# Substitutions in a minibinder against a DUF427 protein

The target is a DUF427 domain-containing protein from Phyllobacteriaceae.

Target sequence: MDSGITIRPYVHPVTVRFHDVVIASTDHALELLEPNHSPVLYIPFDDIYLVHFEKTDTRTQCPWKGTASYWRVRGQGEASEDAMWAYEDPNPGVAAIQGYGAFDPQKVTFE

Starting binder sequence: MLSPETQSALYRAIGRGLRDLTRQRAAARLSGESPAEIQRRIDALRRLHAELFEQTLEDERRAAQ

A model of the two together, with the target as the first chain:
């Protein structure tokens, strides 16, 4: 049984914004790689500006990663539902992403 | 109450600052220098950022009345 998931340090600084509002900025991102999927950046919660976020009721299940929780983002009178997710209690094979959040690239801008 | 144009300008300026400080923190780590002063500047700018956001939320509530 092999998920093929690899988690590795992302060596570049990353900034995430919603409209004009920077909502995260880090030099400690992780890159999660799955076979046949685009890489996903995971950003430590310490570098996410959580004042802009409200947890939603959306949950999804991944057999390899566990249960994802979701957050809405707000800024400049706008909001986007479920723009950030996190595995708050990740399955053992991906424990490294505990305390990290990921963002929907259709709802935020990576710089 | 700040105009939308002023709010946008402030968010962009704060955002550039946070991005630049993050890059400075990364450079300090790679050179083996302490990031402590850079982190203090990040924390201060994050506090300013949160205060601006809270003010804009309050302004939006007042404008909706």

All structures and effects of substitutions described here are computed predictions, not measurements.

## A26K

What happens when A26, in the binder's first helix, becomes a long, positively charged lysine?

Prediction: A26K is predicted to bind far worse than the starting design. The alanine rests against target D27 and forms a backbone hydrogen bond with it, whereas the mutant cannot be placed reliably on the target. Although lysine complements aspartate in charge, it probably needs more room than this site offers. A26 stays.

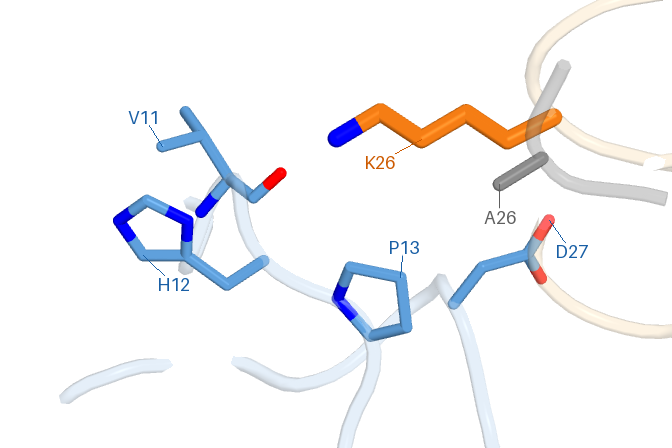
A26K near target P13 and D27, with the old side chain in gray, the new one in orange and target residues in blue. Here and below, any dashes link polar atoms that lie close in one sampled model; a bond that most other predictions lack is treated as absent in the text.

## R46Q

How does a neutral glutamine compare with R46 in the binder's second helix?

Prediction: R46Q is expected to reduce affinity. Arginine lies against target Y49 and hydrogen bonds to the backbone of target D46 and I48. Glutamine keeps the packing and forms a hydrogen bond to Y49, but it loses the backbone bonds, perhaps because it is too short. The starting design remains the best so far.

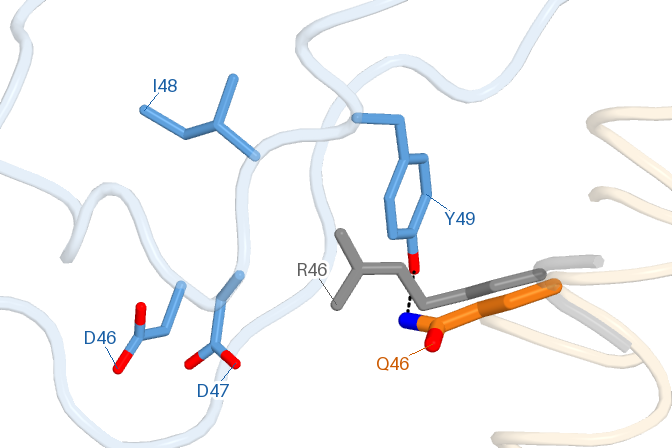
R46Q beside target D46, D47, I48 and Y49.

## R19Y

What follows from replacing R19, in the binder's first helix, with tyrosine?

Prediction: R19Y is predicted to bind better. The tyrosine keeps the arginine's contact with target T15 and also reaches target E111. Nearby, binder R23 gains hydrogen bonds to T15 and the backbone of E111, while binder T22 loses its packing against target D27. The ring may both cover these strand residues better and help position R23. R19Y is carried forward.

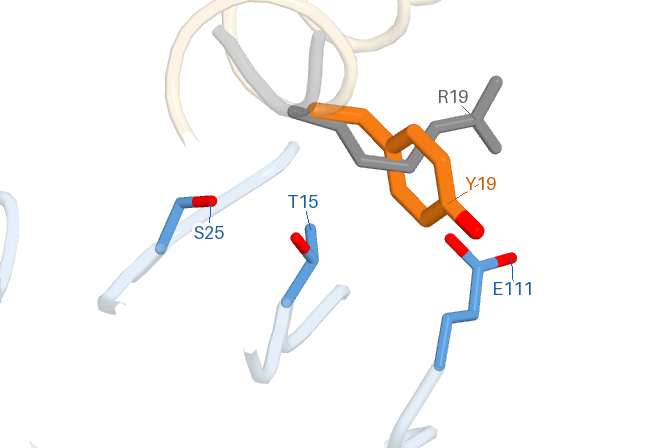
R19Y with target T15, S25 and E111.

## L18F

With Y19 in place, what does an aromatic ring do at neighboring binder position 18?

Prediction: L18F is expected to enhance affinity. Leucine touches target Y49, while phenylalanine spans both Y49 and target V22. Binder T22 also regains its contact with target D27, although binder Y19 loses its contact with target T15. The broader side chain probably fills this hydrophobic patch more completely. The best design so far is now L18F+R19Y.

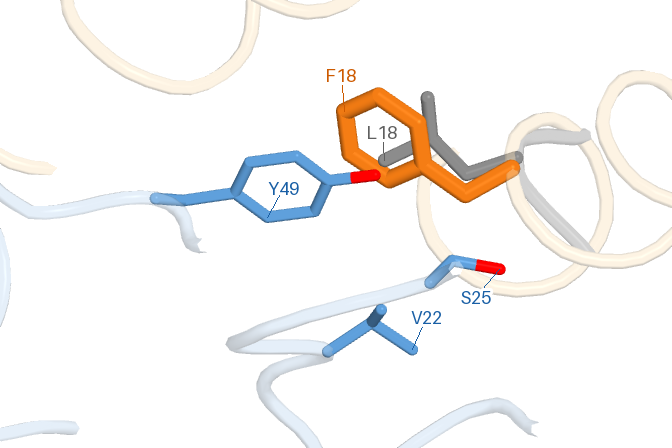
L18F among target V22, S25 and Y49.

## A26G

How does the binder respond when A26 loses its methyl group?

Prediction: A26G leaves predicted binding about the same. Glycine gives up the packing against target D27 but preserves the backbone hydrogen bond. Together with the lysine result, this suggests that a close approach matters more here than side-chain contact. The best design so far keeps alanine.

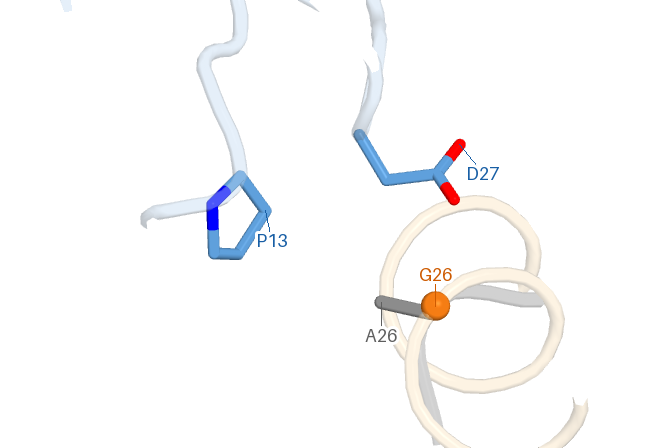
A26G next to target P13 and D27.

## R25H

What is the effect of histidine in place of R25 in the binder's first helix?

Prediction: R25H is predicted to diminish binding sharply. Arginine forms salt bridges with D27 and D47, which lie in separate target loops, and with histidine no dependable binding arrangement emerges. Being shorter and mostly uncharged at neutral pH, histidine is unlikely to link these acidic groups. R25 is retained.

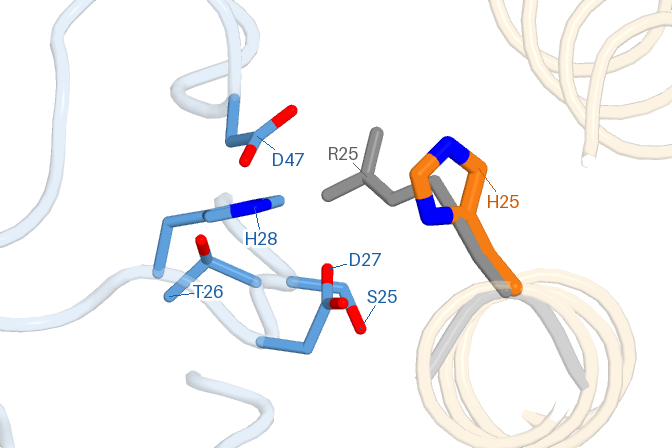
R25H overlaid on the earlier design's pose, near target S25, T26, D27, H28 and D47.

## R29M

One helical turn further along the binder, what happens when R29 becomes methionine?

Prediction: The predicted effect of R29M is strongly negative. Arginine holds target D27 through a salt bridge and a hydrogen bond to its backbone, while methionine makes no lasting contact with the target. Methionine is also long and flexible, so the missing charge and hydrogen-bond donors are the likely cause. The substitution is dropped.

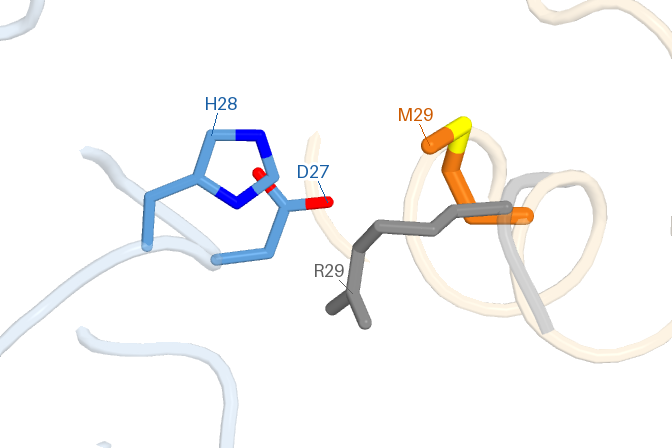
R29M alongside target D27 and H28.

## F18A

How does alanine compare with phenylalanine at binder position 18?

Prediction: F18A is predicted to bind worse than the best design so far. Packing against target V22 and Y49 disappears, as does a hydrogen bond from binder H49 to the V22 backbone. The alanine makes a backbone hydrogen bond to target S25, and binder Y19 touches target T15 again, but these gains apparently cannot replace the hydrophobic coverage. F18 stays.

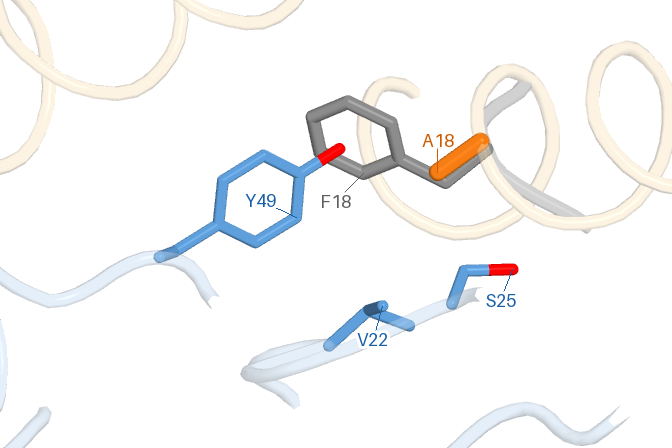
F18A with target V22, S25 and Y49.

## R12S

What does a small, polar serine do in place of R12, early in the binder's first helix?

Prediction: R12S is expected to reduce affinity. Arginine lies against D20 in a target loop and forms a salt bridge with it, whereas serine only grazes that residue. The position seems to benefit from reach and positive charge, and R12 is kept.

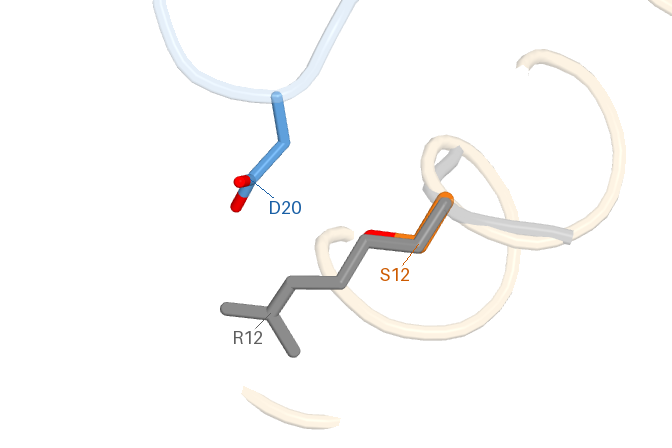
R12S beside target D20.

## T22N

What comes of exchanging one polar residue for another at binder T22, in the first helix?

Prediction: T22N is predicted to bind much worse. Threonine hydrogen bonds to target S25 and nestles against S25, T26 and D27. Asparagine keeps the S25 bond and adds bonds to the backbone of target V14 and T26, but packs only against T26. Binder R29 also gains a hydrogen bond to target H28.

Meanwhile, binder R25 loses its salt bridge with target D47, and binder A26 loses its hold on target D27. Accommodating asparagine appears to disturb neighboring interactions that are worth more than the new hydrogen bonds. T22 remains.

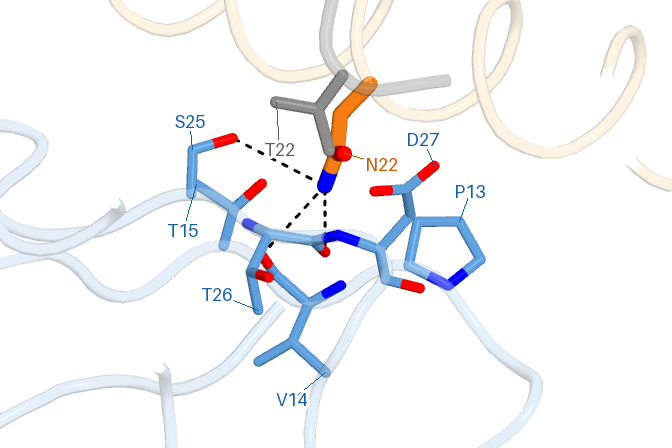
T22N among target V14, S25, T26 and D27.

## F53L

In the binder's second helix, how does leucine compare with F53?

Prediction: F53L is expected to reduce affinity greatly. Phenylalanine sits against target V51, H52 and R74. The mutant adopts a different pose, in which leucine meets target P9 instead. A flat ring suits packing against histidine and arginine and may help set the binder's orientation in a way that leucine cannot. F53 is retained.

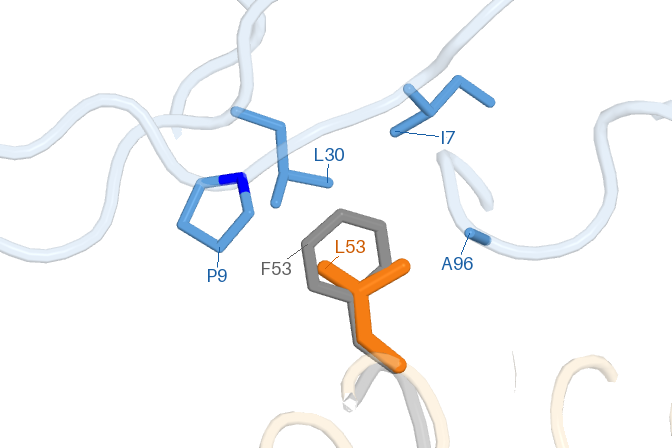
F53L with the earlier binder overlaid on the mutant's pose, near target I7, P9, L30 and A96.

## S8A

What happens when S8, near the start of the binder's first helix, loses its hydroxyl group?

Prediction: The predicted effect of S8A is roughly neutral. Serine hydrogen bonds to target D20 and Q76, which alanine only brushes. These bonds may bring little net benefit because water can satisfy the same groups. The best design so far keeps S8.

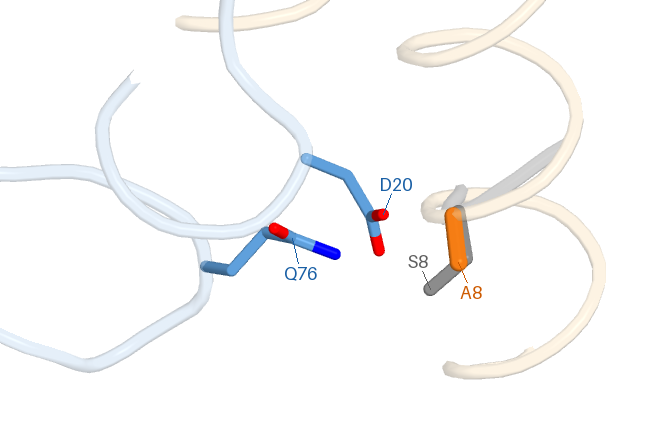
S8A near target D20 and Q76.

## R29E

What does reversing the charge at binder position 29 do?

Prediction: R29E is predicted to diminish binding severely. The arginine's salt bridge and hydrogen bond to target D27 vanish, and glutamate finds no stable partner. The binder shifts, losing T22's packing against target S25, H49's bond to the target V22 backbone and F53's contact with target R74. Repulsion from D27 may contribute, but neutral methionine also fares far worse, so losing arginine could be explanation enough. R29 stays.

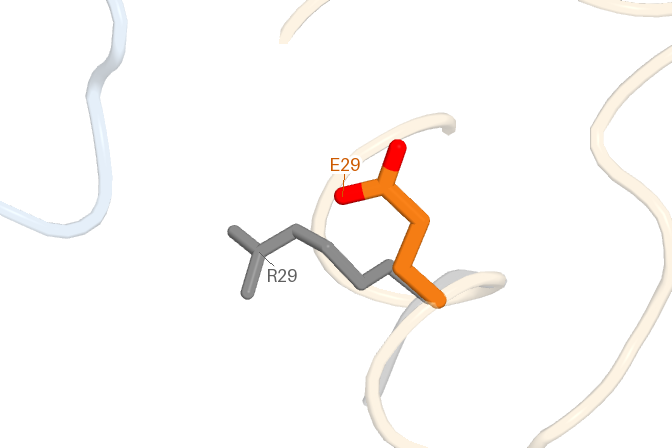
R29E with the earlier binder overlaid on the mutant's pose and no target residue near enough to draw.

## R46L

How does a hydrophobic leucine fare at binder position 46?

Prediction: The predicted effect of R46L is negative. Leucine still touches target Y49, but its side chain cannot hydrogen bond to the backbone of target D46 and I48. Binder T22, H49 and F53 also lose packing against target S25, Y49 and R74, respectively. Since both glutamine and leucine keep the Y49 contact, arginine's advantage probably lies in its bonds to the backbone. R46 is kept.

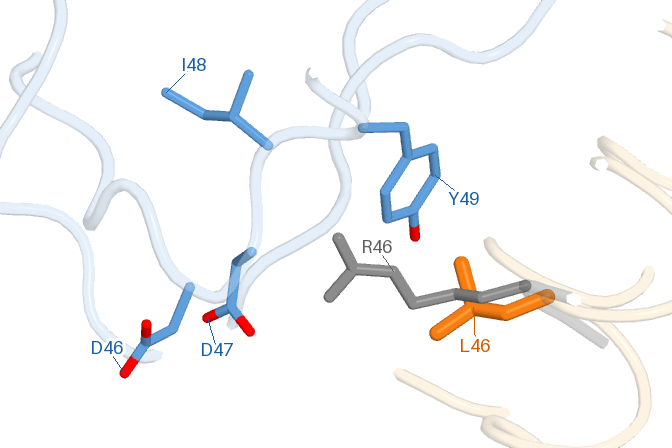
R46L beside target D46, D47, I48 and Y49.

## H49Q

What follows when H49, in the binder's second helix, becomes glutamine?

Prediction: H49Q is predicted to boost binding. Like histidine, glutamine hydrogen bonds to the target V22 backbone and to target H52, and it also rests against H52. It loses the packing against target Y49 and gains no partner, so the contacts do not explain the improvement. The best design so far becomes L18F+R19Y+H49Q.

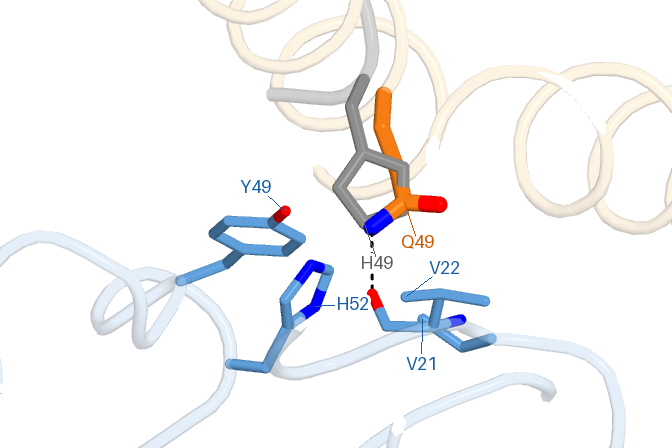
H49Q among target V21, V22, Y49 and H52.

## Q49R

What happens if that binder glutamine is in turn replaced by arginine?

Prediction: Q49R is predicted to bind far worse. Glutamine bonds to the target V22 backbone and to target H52, whereas the arginine mutant has no trustworthy placement on the target. A site that accepts histidine and glutamine may not tolerate arginine's extra length or positive charge. Q49 remains.

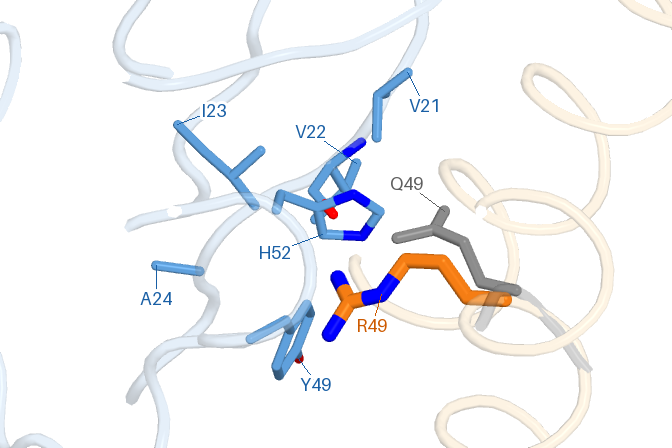
Q49R overlaid on the earlier design's pose, near target V22, I23, A24, Y49 and H52.

## L18F+R19Y+H49Q

The best design overall carries L18F+R19Y+H49Q. It is predicted to bind far better than the starting design, and its interface is modelled with confidence.

Final binder sequence: MLSPETQSALYRAIGRGFYDLTRQRAAARLSGESPAEIQRRIDALRRLQAELFEQTLEDERRAAQ

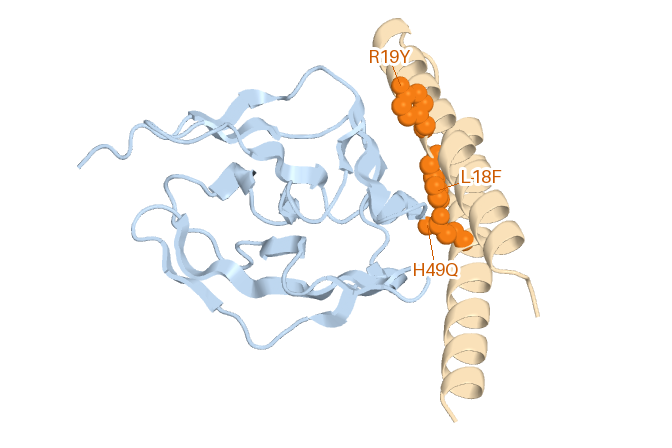
The whole final complex, with the target in pale blue, the binder in pale orange and the side chains of L18F+R19Y+H49Q as orange spheres.

## What this target wants from a binder

The predictions favor arginines facing the target's acidic loops. Binder R25, which pairs with target D27 and D47, and binder R29, which also engages D27, are the most costly of these to replace. Binder R12 contributes at target D20, and binder R46 at the backbone of target D46 and I48.

Aromatic side chains are favored at binder position 18 against target V22 and Y49, at position 19 against target E111, and at position 53 against target V51, H52 and R74. Elsewhere the predictions favor a particular fit: threonine at binder position 22 against target S25 to D27, alanine or glycine at 26, and glutamine at 49 between target V22 and H52. The hydroxyl of binder S8 appears dispensable.

The changes to avoid in the binder, according to the predictions, are neutralizing the arginines at 12, 25, 29 and 46, reversing the charge at 29, trading the rings at 18 or 53 for smaller side chains, and putting long, positive residues at 26 or 49. Asparagine at 22 is also disfavored, which suggests that extra hydrogen bonds are a poor trade when they unsettle the contacts around them.